Interviewer: The target is galectin from Diprotodontia: MPQNMYIQELDLHHGALIKIKGDILPNASVFKINLGKDQQKLGFHYNARFNYYGDLHTIICNDLSEARWGTEQRERNFPYVKGTTVEICISFEETAYKVTTHDGYEFTFPNRLQLEKLEFASFQGDFNVRKVDFD

The starting nanobody is: QVQLVESGGGLVQAGGSLRLSCAASGFTDDNYDMHWYRQAPGKEREWVAAIDMEYGDTHYADSVKGRFTISRDNAKNTVYLQMNSLKPEDTAVYYCNVDTDFFPPAQGHYWGQGTQVTVSS

The predicted pose of the binder on its target:
Amino acid sequence: MPQNMYIQELDLHHGALIKIKGDILPNASVFKINLGKDQQKLGFHYNARFNYYGDLHTIICNDLSEARWGTEQRERNFPYVKGTTVEICISFEETAYKVTTHDGYEFTFPNRLQLEKLEFASFQGDFNVRKVDFD
Amino acid sequence: QVQLVESGGGLVQAGGSLRLSCAASGFTDDNYDMHWYRQAPGKEREWVAAIDMEYGDTHYADSVKGRFTISRDNAKNTVYLQMNSLKPEDTAVYYCNVDTDFFPPAQGHYWGQGTQVTVSS
């Protein structure tokens, strides 16, 4: 059974790189990466759906503030295969989060909450984290 | 520490109804989503329905919309799946699953053991 990982009291500023290596479970339905101030204020929610809420092989990105989700951004490139090891790199920039996956695909999600610092990260769902590096 | 137990499965004729239950233990608040998935032999697990335990919002897969209703009883930490107008294609093991975005338990994703639903033609 996968365990969620929560990291608090981070001090990541614009230009920080977050590198994640982990294993997608063979029967995965969804995994999630969250970056923000705390569990209730997320500048970047990354939701990789194999089959979840009626979405198939879709990545949904959003932000969360004051108990309200923003407008979803849906990414058509889905680089994940169940039961494989993956690497995901997220660059925290002044105006956006830049995501690069192991297949070389790259996209951005705007920093709509205008966070200056990331203090919280979580890794949840059908994903076993092997390593997280902050540069 | 978190446990999910499904019940209510069985054999039913096409057009019939069944009500599944999923009892959850180990939660201290209602800030989580409960999901139903199903898996037919030789197929991948398929998402069916979800309910937000705090606010009661419901969501359904297109294949079950209008026939299945998910509901909750927060006092018992239990969700129900009312399945009406059942079709042979609904034959599967039904699993409940908990998804916690905001107030995570000590463990990761939680799955029940499953309950078999068989719809004969």

Designer: All structures and binding changes here are computed predictions, not measurements.

Interviewer: Numbering sequentially along each chain, the first binder mutation is p.Asp33Leu in CDR1, where the aspartate hydrogen-bonds to target Tyr53. Does it strengthen or weaken binding?

Designer: It is predicted to weaken it greatly, leaving no reliable placement. A greasy side chain probably suits this polar spot poorly.

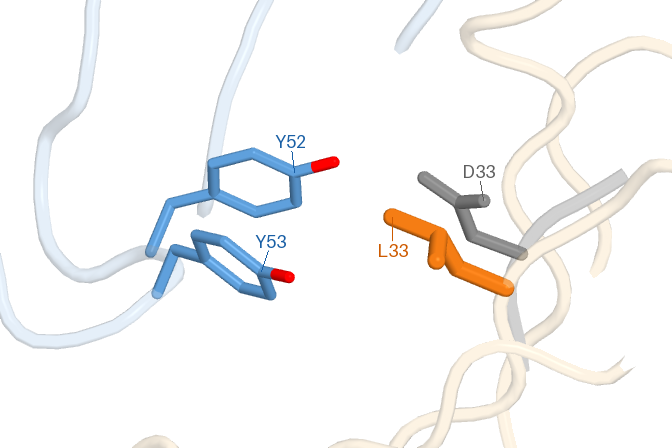
Mutation p.Asp33Leu, with the old side chain gray, the new one orange, and target Tyr52 and Tyr53 blue. Only one of the repeated predictions is pictured each time, with dashes for its possible hydrogen bonds; the text follows the consensus of the predictions, so the two can differ.

Interviewer: In CDR3, Pro104 rests against target Tyr6. Is p.Pro104Lys an upgrade?

Designer: No, it's a large predicted downgrade, and the docking becomes uncertain. The loop may tolerate added positive charge poorly here.

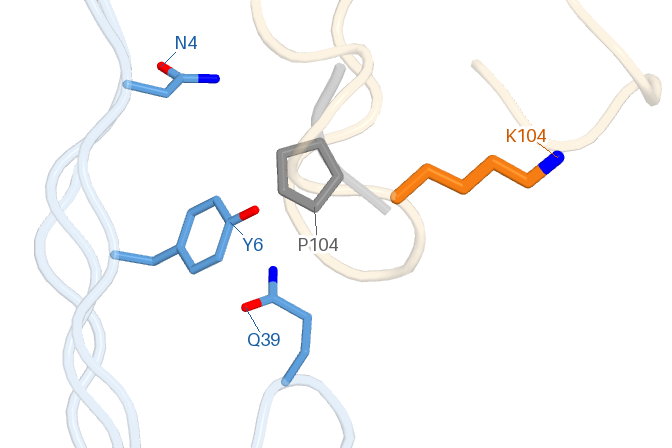
Mutation p.Pro104Lys with target Asn4, Tyr6 and Gln39.

Interviewer: The backbone of CDR3's Thr100 hydrogen-bonds to target Gln124. What is the expected effect of p.Thr100Ser?

Designer: It's expected to enhance binding, and becomes the baseline. Serine only grazes Gln124, but binder His109 and Trp111 now reach target Pro2, while binder Trp47 leaves target Tyr52. Removing the methyl group may let the loop settle differently.

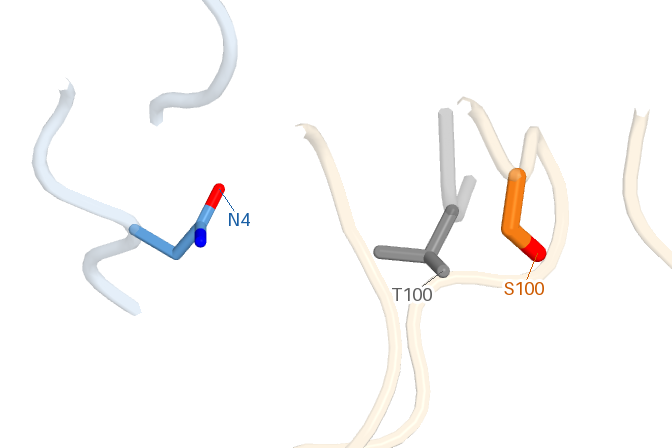
Mutation p.Thr100Ser with target Asn4.

Interviewer: Ala50 in CDR2 lies against target Tyr53. Does p.Ala50Met make the binder less sticky?

Designer: Yes, far less in the prediction, with no convincing bound arrangement. Methionine probably needs more room than the tyrosine leaves.

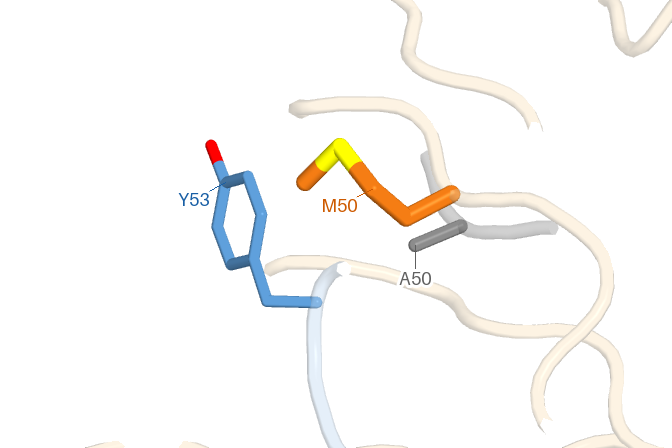
Mutation p.Ala50Met with target Tyr53.

Interviewer: CDR3's Asp99 forms a salt bridge with target Lys32, and both touches and hydrogen-bonds to target Tyr52. Does p.Asp99Arg strengthen or weaken binding?

Designer: It's predicted to weaken it sharply, and no dependable complex emerges. Reversing the charge likely turns attraction to the lysine into repulsion.

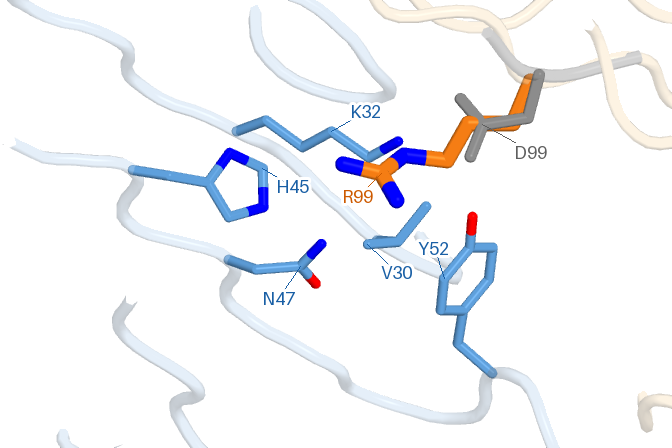
Mutation p.Asp99Arg, overlaid on the earlier pose, with target Lys32, His45 and Tyr52.

Interviewer: Gly108 in CDR3 just brushes target Asn4, Tyr6 and Gln124. Is p.Gly108Arg an upgrade over the baseline?

Designer: No, it's a major predicted downgrade, with the binder's position unresolved. The loop may need glycine's small size or its backbone freedom.

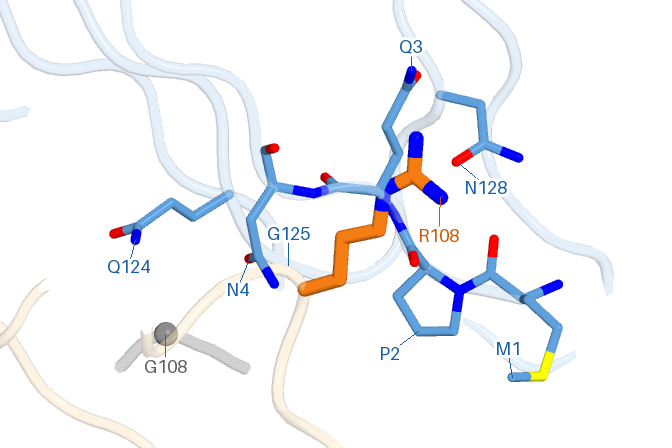
Mutation p.Gly108Arg, overlaid on the earlier pose, with target Asn4, Gln124 and Gly125.

Interviewer: What should we expect from p.Asp99Phe, which replaces the partner of target Lys32 and Tyr52 with an aromatic ring?

Designer: It's expected to diminish binding severely, with no trustworthy placement. Phenylalanine can supply neither the salt bridge nor the side-chain hydrogen bond, and its bulk may add to the cost.

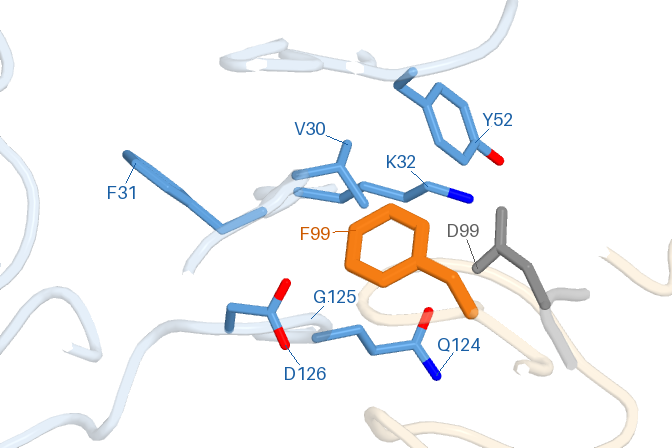
Mutation p.Asp99Phe, overlaid on the earlier pose, with target Val30, Lys32 and Tyr52.

Interviewer: The mutation p.Asp33Glu lengthens the acid that bonds to target Tyr53. Is the binder less sticky?

Designer: No, it's predicted to be about equally sticky, so Asp33 stays. Glutamate keeps the hydrogen bond and also leans on the tyrosine. That gain may be offset elsewhere: binder Phe102 loses target Leu64, and binder His109 and Trp111 lose target Pro2.

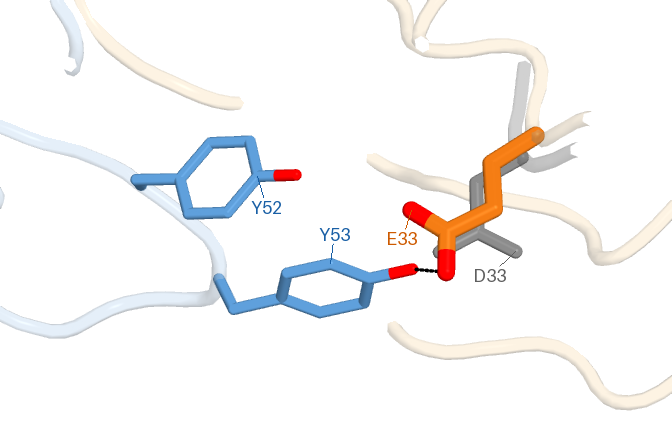
Mutation p.Asp33Glu with target Tyr52 and Tyr53.

Interviewer: CDR3's Phe102 sits against target Leu64. Does p.Phe102Ile strengthen or weaken binding?

Designer: Neither; predicted binding stays about the same, and the baseline stands. Isoleucine gives up Leu64 and only skims target Gln39, suggesting that the leucine contact contributes little.

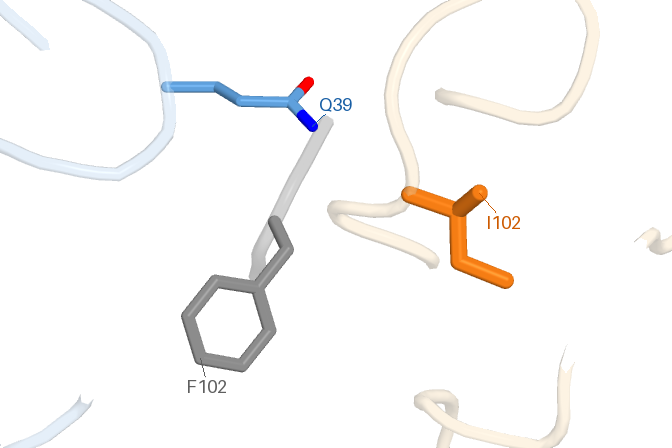
Mutation p.Phe102Ile with target Gln39, the old binder overlaid on the new pose.

Interviewer: Is p.Asp33Asn, which offers target Tyr53 an amide in place of the hydrogen-bonding acid, an upgrade?

Designer: No, it's a steep predicted downgrade, without a credible docked structure. Asparagine is similar in size and can still form hydrogen bonds, so the contacts don't explain this.

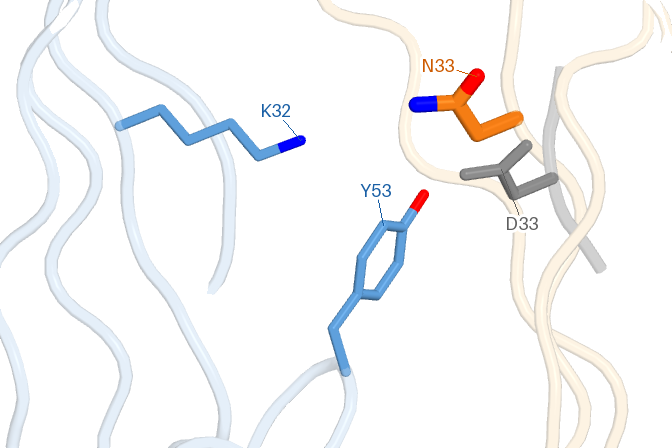
Mutation p.Asp33Asn with target Lys32 and Tyr53.

Interviewer: Tyr110 in CDR3 hardly reaches target Asn4. What is the expected effect of p.Tyr110Asn?

Designer: It's expected to diminish binding greatly. Asparagine grazes target Met1, and contacts change elsewhere. Binder His35 and Trp47 gain interactions with target Tyr52, and binder Pro104 with target Tyr6. However, binder Tyr37 loses its hydrogen bond to target Asn51's backbone, and binder Asp99 and His109 lose packing against target Tyr52 and Pro2, respectively. Tyr110 may support the loop's shape.

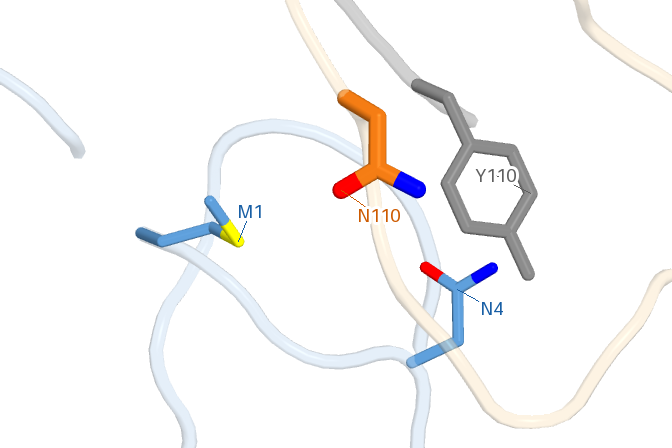
Mutation p.Tyr110Asn with target Met1 and Asn4.

Interviewer: The next step, p.Asp99Leu, replaces the acid bonded to target Lys32 and Tyr52. Is the binder less sticky?

Designer: Yes, it's predicted to be less sticky. Leucine lies against target Lys32 and Gly125, but the binder shifts. Its Trp47, Phe102 and His109 lose packing with target Asn51, Leu64 and Gly125, respectively. Nonpolar contact apparently cannot replace the aspartate's polar bonds.

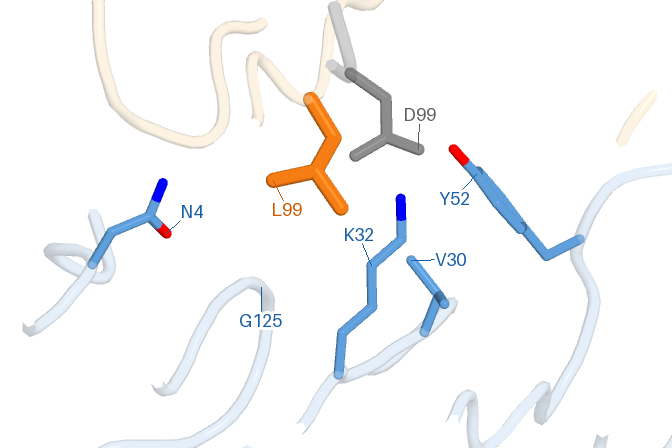
Mutation p.Asp99Leu with target Lys32, Tyr52 and Gly125.

Interviewer: In the current baseline, binder Pro104 only skims target Gln39. Is p.Pro104Phe an upgrade?

Designer: No, it's a predicted sideways move, so proline stays. Phenylalanine finds no consistent partner on the target. Proline's rigidity therefore seems dispensable, at least in this baseline.

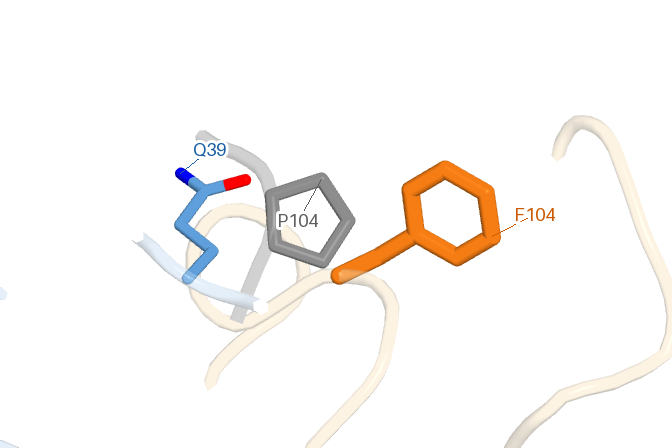
Mutation p.Pro104Phe with target Gln39.

Interviewer: CDR1's His35 nestles against target Tyr52 and Tyr53. Does p.His35Tyr strengthen or weaken binding?

Designer: It's predicted to weaken it drastically, leaving the complex ill-defined. The larger ring probably crowds the two target tyrosines.

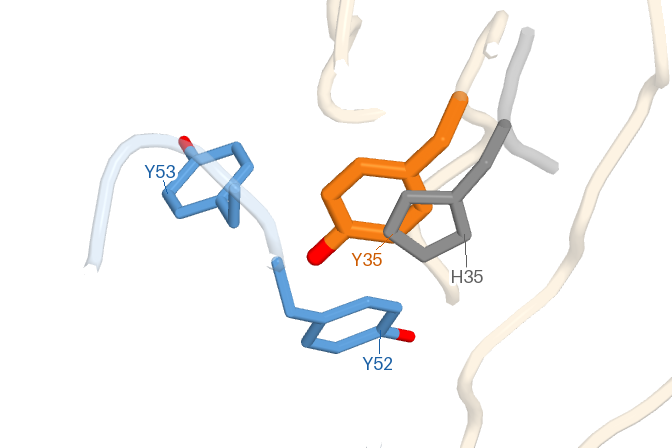
Mutation p.His35Tyr with target Tyr52 and Tyr53.

Interviewer: CDR3's His109 touches target Pro2 and Gly125, hydrogen-bonds to target Asp126, and bonds through its backbone to target Asn4. Is p.His109Phe an upgrade?

Designer: Yes, it's a predicted upgrade, and joins Ser100 in the baseline. Phenylalanine gives up the Asp126 hydrogen bond, keeps the other contacts, and adds packing against target Val30 and Asp126. Binder Trp111 also settles against Asp126. Broader contact with this partly nonpolar patch seems to outweigh the lost bond.

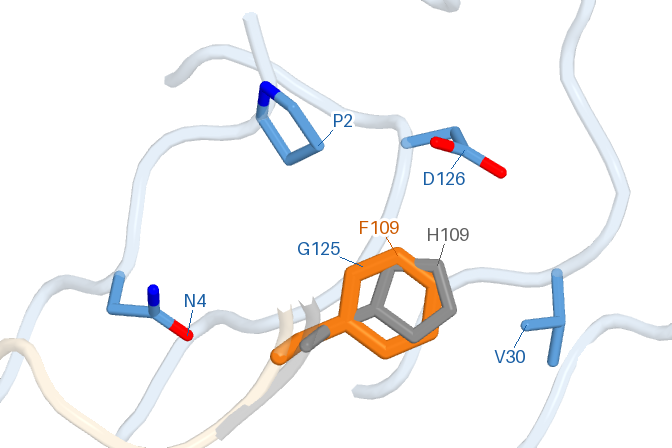
Mutation p.His109Phe with target Pro2, Asn4, Val30, Gly125 and Asp126.

Interviewer: Phe103 in CDR3 makes only glancing contact with target Tyr6 and Gln39. What should we expect from p.Phe103Gly?

Designer: It's expected to enhance binding, and is carried forward. Glycine forms a backbone-to-backbone hydrogen bond with target Gln39, and binder Asp101 gains packing against target Lys32. Shedding an underused ring may let the main chain bend closer.

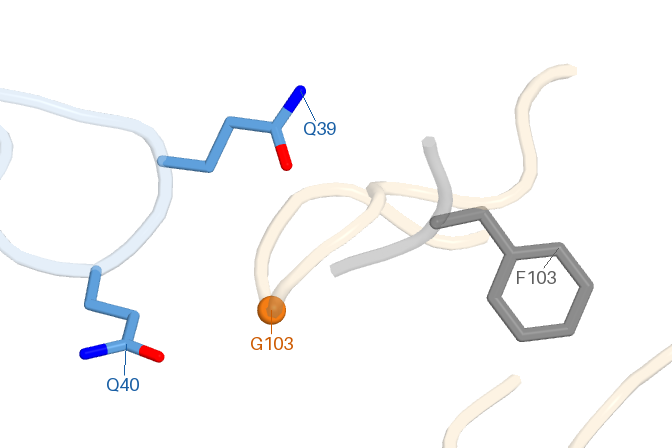
Mutation p.Phe103Gly with target Gln39 and Gln40, the old binder overlaid on the new pose.

Interviewer: Binder Gly108 still lightly touches target Asn4, Tyr6 and Gln124. Does p.Gly108Ile make it less sticky?

Designer: Yes, much less, as modelled. Isoleucine merely brushes Asn4 and Gln124, while binder Gln107 gains a hydrogen bond to target Ser122. These contacts don't explain the drop, but together with arginine, the result suggests the loop needs glycine here.

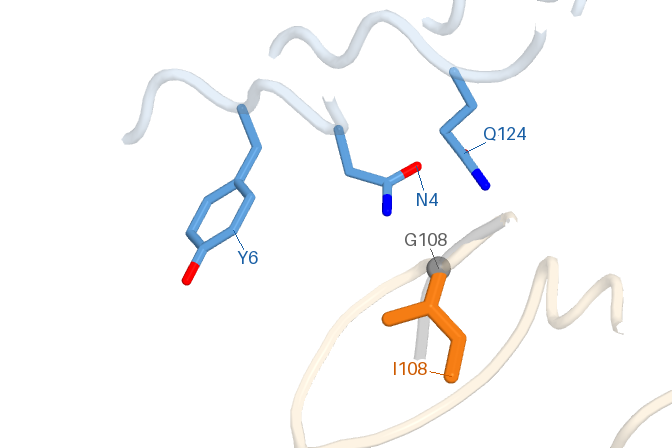
Mutation p.Gly108Ile with target Asn4, Tyr6 and Gln124.

Interviewer: Does p.Asp33Thr, replacing the acid hydrogen-bonded to target Tyr53, strengthen or weaken binding?

Designer: Neither; predicted binding is about unchanged, and aspartate stays. Threonine scarcely reaches Tyr53, so neither the charge nor the bond appears essential in this baseline. Leucine and asparagine enter earlier baselines, which limits the comparison.

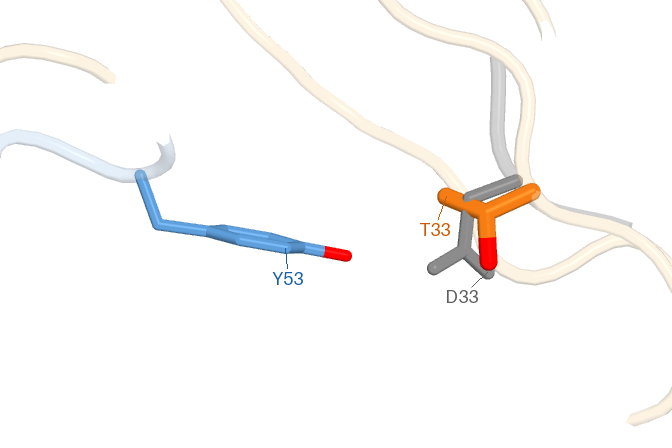
Mutation p.Asp33Thr with target Tyr53.

Interviewer: Which design comes out best overall?

Designer: The one combining p.Thr100Ser, p.Phe103Gly and p.His109Phe. It is predicted to bind far better than the start, with a confidently modelled interface.

Its sequence is: QVQLVESGGGLVQAGGSLRLSCAASGFTDDNYDMHWYRQAPGKEREWVAAIDMEYGDTHYADSVKGRFTISRDNAKNTVYLQMNSLKPEDTAVYYCNVDSDFGPPAQGFYWGQGTQVTVSS

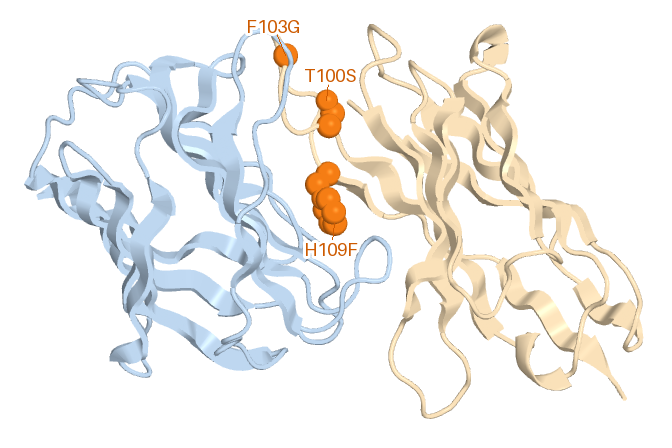
The final complex, with the target pale blue, the binder pale orange, and side chains that differ from the start as orange spheres.

Interviewer: What does this target want from a binder?

Designer: The predictions favor aspartate at binder position 99, pairing with target Lys32 and Tyr52, with binder Asp101 forming another salt bridge to that lysine. Around target Tyr53, they favor a compact His35 and a small Ala50 on the binder, alongside its Trp47 and His59. Binder position 33 accepts aspartate, glutamate or threonine. The modelled framework contributes too, including Tyr37 against target Ser29 and Glu44 paired with target Lys82, though no step tests them.

Along CDR3, the predictions favor serine at 100, glycine at 103 to meet target Gln39's backbone, and phenylalanine at 109 to cover the patch around target Pro2 and Val30. Binder positions 102 and 104 each tolerate a nonpolar swap, without gain.

In the binder, they disfavor positive or hydrophobic residues at 99, extra bulk at 35 and 50, leucine or asparagine at 33, and lysine at 104. They also favor keeping Gly108 and Tyr110, which hardly touch the target but may shape the loop that does.